Designing a minibinder against a helix-turn-helix regulator

The starting design is a helical minibinder of 92 residues that lays its second and third helices against the target, a helix-turn-helix transcriptional regulator from Bacillota, or possibly one domain of it.

Target sequence: MDIIKVFGTNLKKYRTRMGLSQEDFADRCHMHRTYISAIECYRRSISLENIQRIADALEVDTYKLFLEE

Starting design: NKNEANLTPEEKEIVAKAKKSVEELIAAAAELLKNISNFTPSEIDAKLEIIHNRVGQSISLLKEYGVSKSIIKKYSKSFDSLIMKIDDKKDQ

Predicted starting complex, target first:
Amino acid sequence: MDIIKVFGTNLKKYRTRMGLSQEDFADRCHMHRTYISAIECYRRSISLENIQRIADALEVDTYKLFLEE
Amino acid sequence: NKNEANLTPEEKEIVAKAKKSVEELIAAAAELLKNISNFTPSEIDAKLEIIHNRVGQSISLLKEYGVSKSIIKKYSKSFDSLIMKIDDKKDQ
Repeated sequence: MDIIKVFGTNLKKYRTRMGLSQEDFADRCHMHRTYISAIECYRRSISLENIQRIADALEVDTYKLFLEE
Repeated sequence: NKNEANLTPEEKEIVAKAKKSVEELIAAAAELLKNISNFTPSEIDAKLEIIHNRVGQSISLLKEYGVSKSIIKKYSKSFDSLIMKIDDKKDQ
């Protein structure tokens, strides 16, 4: 499992289902757009703390961000 | 509802501190880029996470208090340019 790819792919999936741009989602998390973009492009290893903040902002259970299609 | 021209003295101080914070974080990103060979990719990601969280918080405050979009865009362009360079170097 490429966990960085799985997480970034799921973030993009759930964010786009909410109809939120990367900038709007970053604002919702109190983060910056380049951080969200880097995660969705598989360029960032992130802390458990920020994983949970992202899951909360997506309103999805955290484990779903690690499910493969 | 808020407009930067109509802020109380206390709110103006919050905005001034948030602007200073963004400027310091841009400087911190520039310093990270300058010294990037001293750090592993994992260390770079940890530093960038702290910087991104704080920039995001400060920009959110600037937006909340009605700071102009042109000022926020100028900060964002400076920051985004540095992040792109850091990530490009990290991937080498």

On the binder's second helix, Asp45 and Leu48 meet target Arg44, Glu49 hydrogen-bonds to target Tyr35, Ser47 and Asn50, and His52 to target Thr34. Further along, Val55 rests against target His32, and Lys63 pairs with target Glu23 and Asp27. From the third helix, Phe79 and Asp80 cover target residues 32 to 34, while Asp87, Asp88, Lys90 and Asp91 gather around target Arg43 and Arg44.

All structures and effects on binding are computed, not measured, and reflect how a structure prediction model rates the interface. Each trial mutates the best binder so far, called the template, and is compared with it.

Trial 1 makes Glu49Thr and Ser60Leu, and predicted binding is essentially unchanged. Threonine keeps the hydrogen bond to target Tyr35 but gives up those to Ser47 and Asn50. Leu60 trades a hydrogen bond to target His30 for close contact with His30 and Asp27, and binder Gln57 loses its backbone bond to His30. The new packing may offset the lost bonds. The template stays.

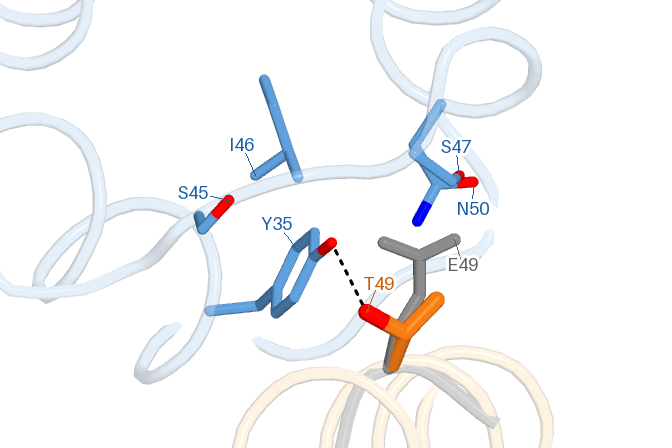
Glu49Thr near target Tyr35, Ser47 and Asn50, with the old side chain in gray, the new in orange and target residues in blue. The close-ups each come from a single predicted structure, whose polar contacts are dashed; the text counts only contacts that most of the models share.

Trial 2 introduces Val55Met and Gln57Arg, and the modelled interface improves. Methionine lies against target His32 as valine did, and its longer, flexible chain may fit the ring better. Arg57 only grazes target His30, where glutamine made a backbone hydrogen bond, and binder Asp80 loses its bond to His32. The contacts do not readily explain the gain, but both mutations enter the template.

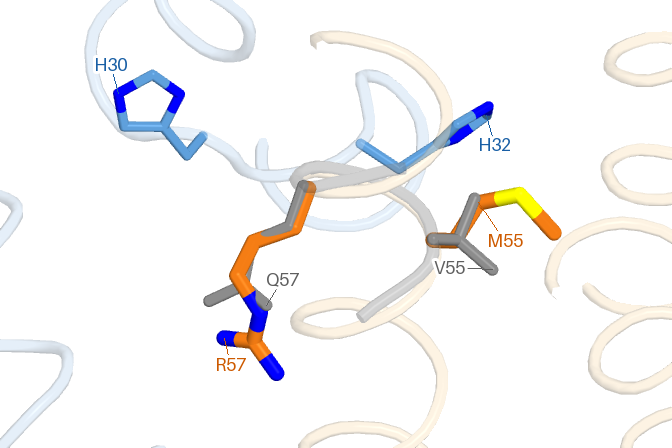
Val55Met and Gln57Arg with target His30 and His32.

Trial 3 combines Glu49Thr with Asp91Glu, which is expected to hurt binding. Glu91 preserves the salt bridge to target Arg43, and binder Ile83 gains contact with target Thr34, but Thr49 retains only a hydrogen bond to target Tyr35. Losing target Ser47 and Asn50 is a plausible cost, this time without Leu60 to compensate. Neither mutation is kept.

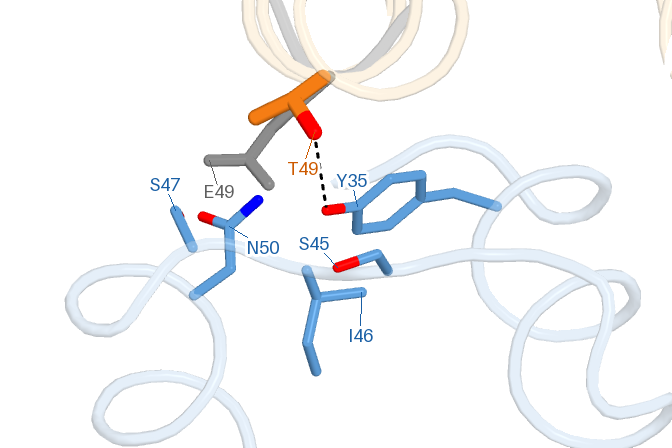
Glu49Thr beside target Tyr35, Ser47 and Asn50.

In trial 4, Asn53Leu and Ile83Ser make the modelled interaction much weaker. Binder Asn53 hydrogen-bonds to target Asn50, which a leucine side chain cannot do, and serine removes nonpolar bulk at the fringe of target Thr34 and Arg44. The variant has no reliable placement on the target, so explanations must be inferred from the template's contacts. The template stands.

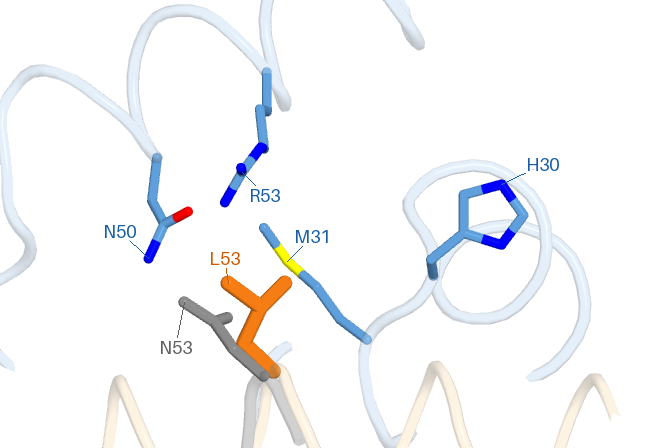
Binder Asn53Leu near target Asn50 and Arg53.

Trial 5, Asp45Val with Lys90Arg, is inferior by the score. Binder Asp45 forms a salt bridge with target Arg44 and a hydrogen bond to the backbone of target Ser45, and valine's side chain offers neither. Lys90 bonds to the backbone of target Arg43, where a bulkier arginine may fit less well. The binding mode becomes uncertain, and the pair is dropped.

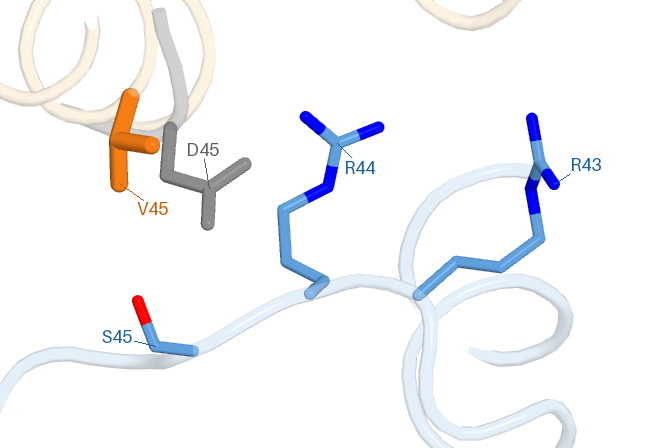
Binder Asp45Val beside target Arg43, Arg44 and Ser45.

Trial 6 pairs Glu49Ala with Asp91Ile and is predicted to diminish binding greatly. Two carboxylates vanish, one bonded to target Tyr35 and Ser47, the other paired with target Arg43. Nonpolar replacements probably leave these partners unsatisfied, and the model finds no convincing complex. Both mutations are discarded.

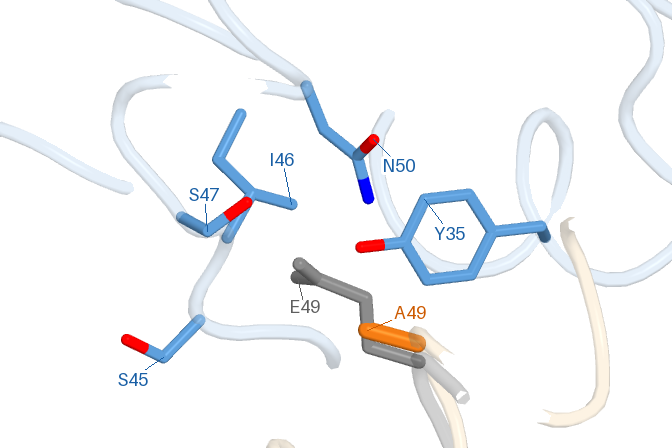
Glu49Ala with target Tyr35, Ser47 and Asn50.

With Glu49Asp and Lys90Arg in trial 7, the modelled interface deteriorates sharply. Aspartate keeps the charge but is a carbon shorter, perhaps too short to span target Tyr35 and Ser47. Arg90 may also disturb the backbone bond to target Arg43. Without a dependable structure the cause stays open, and the template is retained.

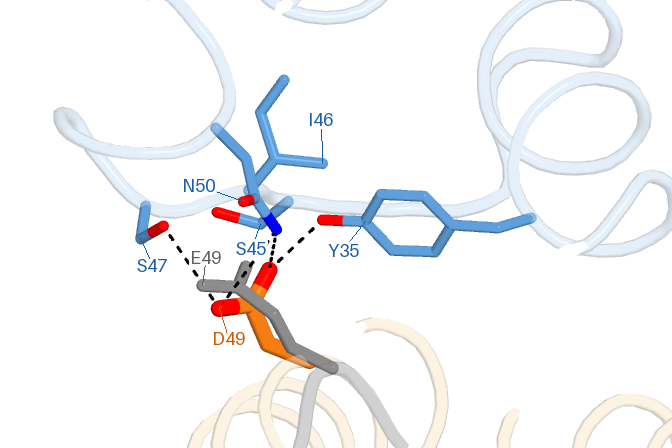
Glu49Asp near target Tyr35, Ser47 and Asn50.

Trial 8 tests Glu49Ala and Met55Leu, and the result is far inferior by the score. Alanine again removes the side-chain bonds to target Tyr35 and Ser47. Leucine stays hydrophobic, but its branched shape may sit differently against target His32. The binder no longer docks convincingly, and neither mutation advances.

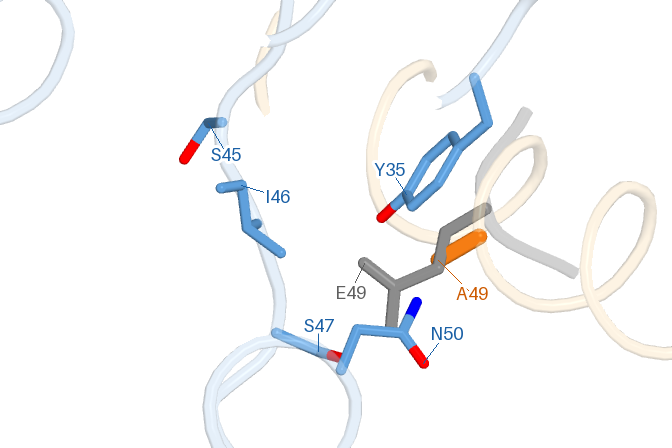
Glu49Ala facing target Tyr35 and the Ser45 to Ser47 loop.

Trial 9 reverses two charges with Glu49Lys and Lys90Asp, and is expected to hurt binding badly. Lysine cannot accept the hydrogen bonds that glutamate takes from target Tyr35 and Ser47. Aspartate might seem a good neighbor for target Arg44, but it cannot donate to the backbone of Arg43 as Lys90 does. No clear arrangement emerges, and the template stays.

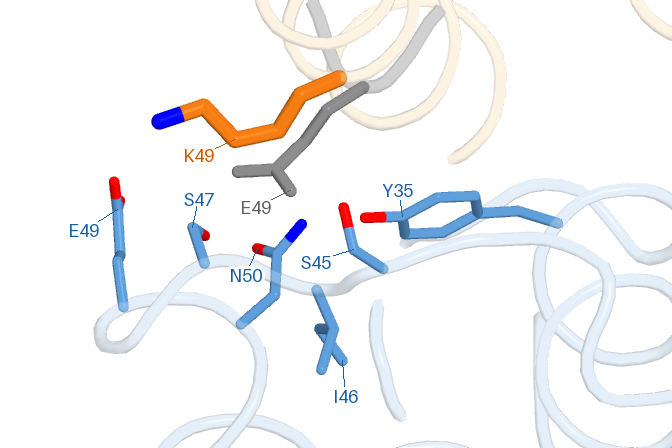
Binder Glu49Lys near target Tyr35, Ser47, Asn50 and the target's own Glu49.

In trial 10, Lys63Pro and Asp91His weaken the modelled interaction. Proline removes the salt bridges to target Glu23 and Asp27 and may distort the second helix. Histidine, usually neutral, is a poor substitute for the acid facing target Arg43. The binder's position is left in doubt, and both are set aside.

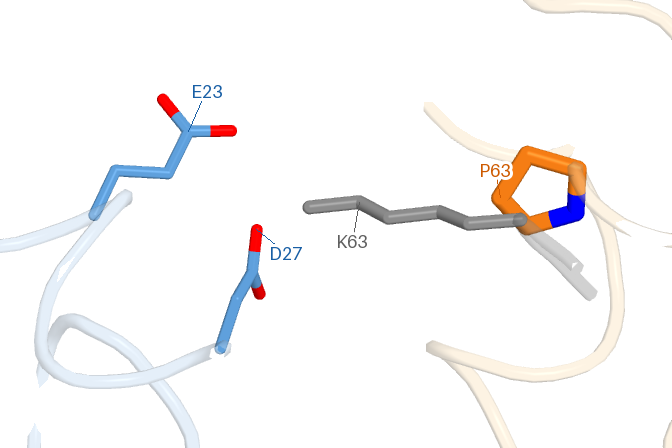
Lys63Pro opposite target Glu23 and Asp27.

Trial 11 brings Asp87Gln and Lys90Asp, with a large predicted loss of binding. Glutamine lacks the charge for Asp87's salt bridge to target Arg44, and Asp90 cannot replace lysine's bond to the Arg43 backbone. An acid at 90 apparently does not make up for removing the one at 87. The model cannot settle on a complex, and the pair is rejected.

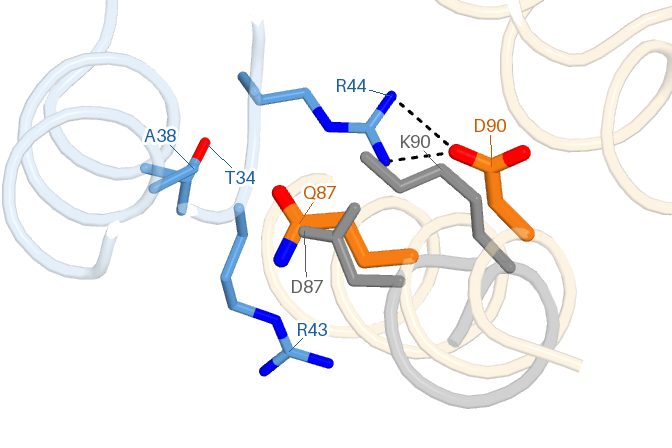
Asp87Gln and Lys90Asp around target Arg43 and Arg44.

Trial 12, Leu48Pro with Ser60Arg, makes the modelled interface deteriorate severely. Leu48 lies along target Arg44, and proline here probably kinks the helix that also carries Asp45 and Glu49. Ser60 only brushes target Asp27 and His30, so arginine could either pair with the acid or crowd the site. No trustworthy structure is available to decide, and the template remains.

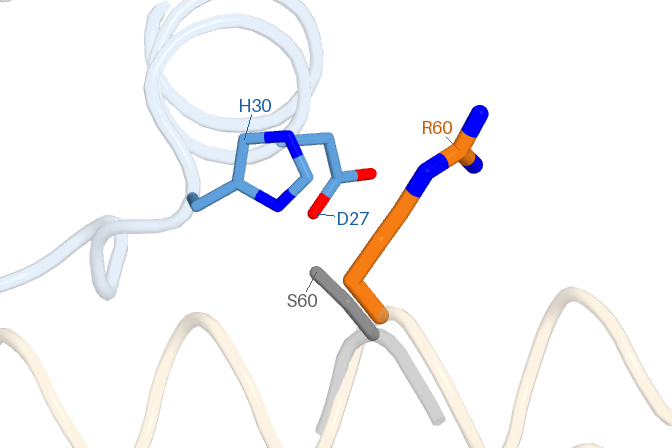
Ser60Arg near target Asp27 and His30.

Trial 13 makes Phe79Tyr and Asp80Gln, and the modelled interaction gets far weaker. Tyrosine adds a polar hydroxyl to the ring touching target His32. Glutamine removes the charge with which Asp80, nestled against target Thr34, pairs with Arg33. Either could contribute, the docking is uncertain, and neither is carried forward.

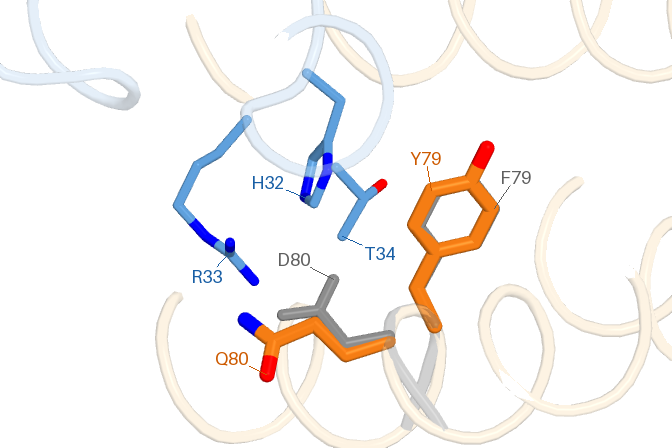
Asp80Gln and Phe79Tyr laid onto the template's pose, with target His32, Arg33 and Thr34.

Trial 14 joins Glu49Asn to Asp80Trp and is predicted to diminish binding substantially. Asparagine is shorter than glutamate and uncharged, likely a poorer partner for target Tyr35 and Ser47. Tryptophan replaces the salt bridge to target Arg33 with a large ring that may not fit beside Thr34. The model gives no firm placement, and the template holds.

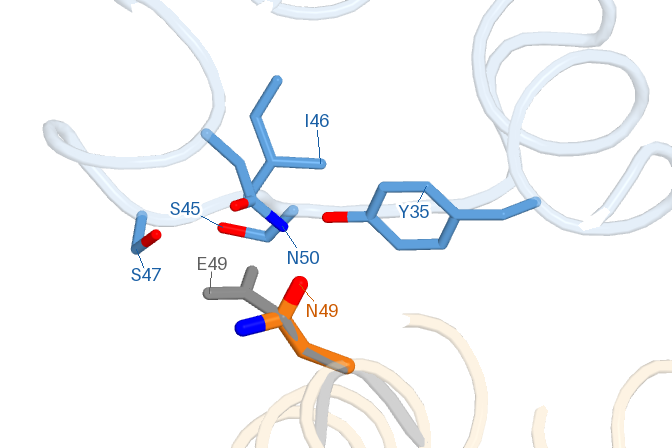
Glu49Asn laid onto the template's pose, near target Tyr35, Ser47 and Asn50.

In trial 15, Asp45Ser and Ile83Ala are expected to hurt binding. Serine can hydrogen-bond but has neither aspartate's reach toward the backbone of target Ser45 nor its charge for Arg44. Alanine shrinks a side chain at the edge of target Thr34, and perhaps weakens the binder's own packing. The pose is unresolved, and both are dropped.

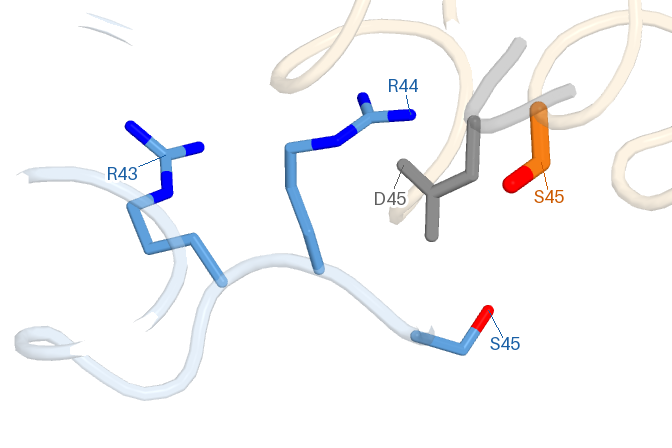
Binder Asp45Ser with target Arg43, Arg44 and Ser45.

Trial 16 introduces His52Glu and Ser78Glu, and the modelled interaction gets much stronger. Glu52 keeps histidine's hydrogen bond to target Thr34 and its contact with Thr34 and Tyr35, then adds a bond to the Tyr35 backbone and a salt bridge to Arg44. Binder Asp45 gives up its own bridge to Arg44, while binder Asn53 gains a bond to target Arg53 and Ile83 settles against target Thr34.

A carboxylate suits a site lined with hydrogen-bond donors and an arginine. Position 78 has no lasting target contact before or after, so Glu52 is the likelier cause, although it is not tested alone. Both mutations join the template.

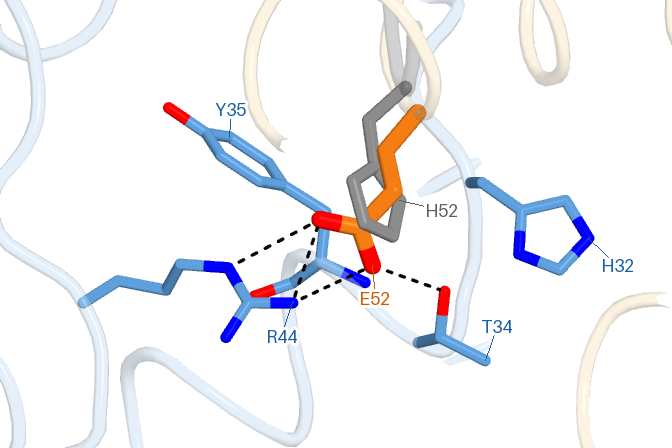
His52Glu among target His32, Thr34, Tyr35 and Arg44.

Trial 17, Met55Arg with Lys90Gln, is far inferior by the score. Arginine puts a charge where methionine makes nonpolar contact with target His32. Glutamine eases the like-charge encounter with target Arg44, yet may miss the Arg43 backbone that lysine reaches. No secure binding mode is found, and the template is unchanged.

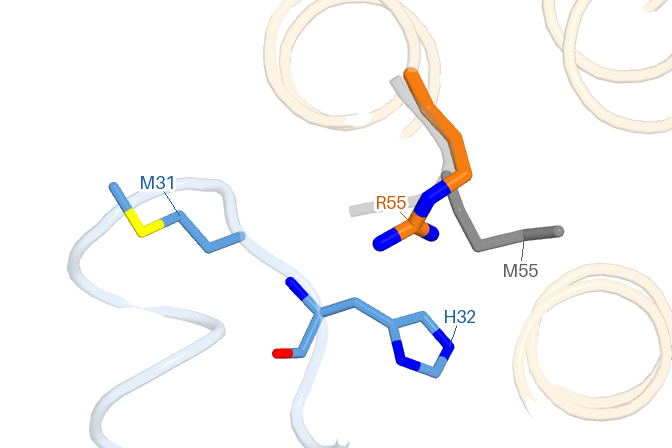
Met55Arg beside target Met31 and His32.

With Met55Gln and Phe79Tyr in trial 18, the modelled interface deteriorates greatly. Both new side chains still touch target His32, and binder Asn53 loses its bond to target Arg53. These changes hardly account for so large a drop, but both mutations add polar groups around His32, suggesting that it prefers nonpolar neighbors. Neither is kept.

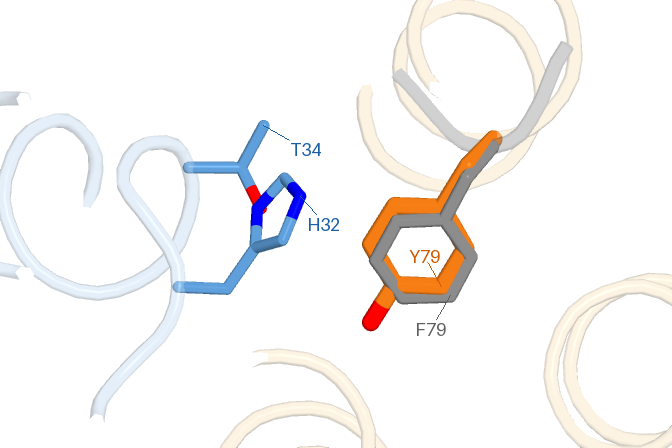
Phe79Tyr near target His32 and Thr34.

The best design overall comes from trial 16 and carries His52Glu, Val55Met, Gln57Arg and Ser78Glu. It is far superior to the start by the score, and its interface is predicted with confidence.

Final design: NKNEANLTPEEKEIVAKAKKSVEELIAAAAELLKNISNFTPSEIDAKLEIIENRMGRSISLLKEYGVSKSIIKKYSKEFDSLIMKIDDKKDQ

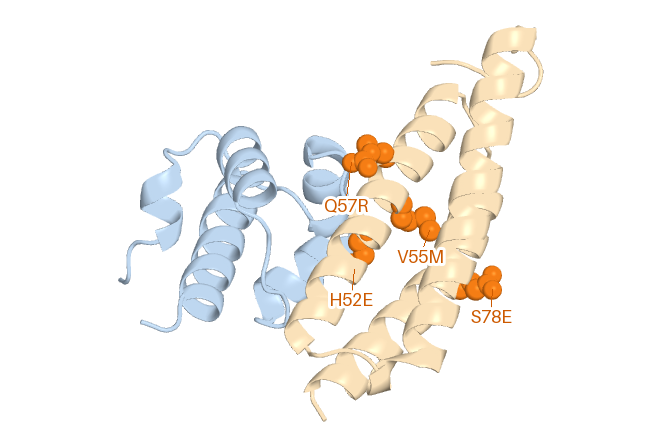
The final complex, with the target in pale blue, the binder in pale orange and side chains that differ from the start as orange spheres.

Because every trial changes two residues, the preferences at single positions are inferences. The predictions favor an acidic binder face, with glutamate at 52 reaching target Thr34, Tyr35 and Arg44, and glutamate at 49 spanning target Tyr35 and Ser47. Threonine at 49 is tolerated only alongside Leu60. They also favor keeping Asp45 at the backbone of target Ser45, Asp80 at target Arg33, and Asp87 and Asp91 at target Arg44 and Arg43, where Asp88 contributes an untested salt bridge.

Around these acids, the favored design has nonpolar Met55 and Phe79 against target His32, Leu48 along target Arg44, Ile83 at target Thr34, and a hydrogen-bonding Asn53 facing target Asn50 and Arg53. Lysine belongs at 63, opposite target Glu23 and Asp27, and at 90, where it bonds to the target backbone despite the positive charge nearby. The predictions argue against neutralizing or reversing the interface acids, shortening Glu49, replacing Lys90, adding polar groups at 55 and 79, and putting proline in the second helix.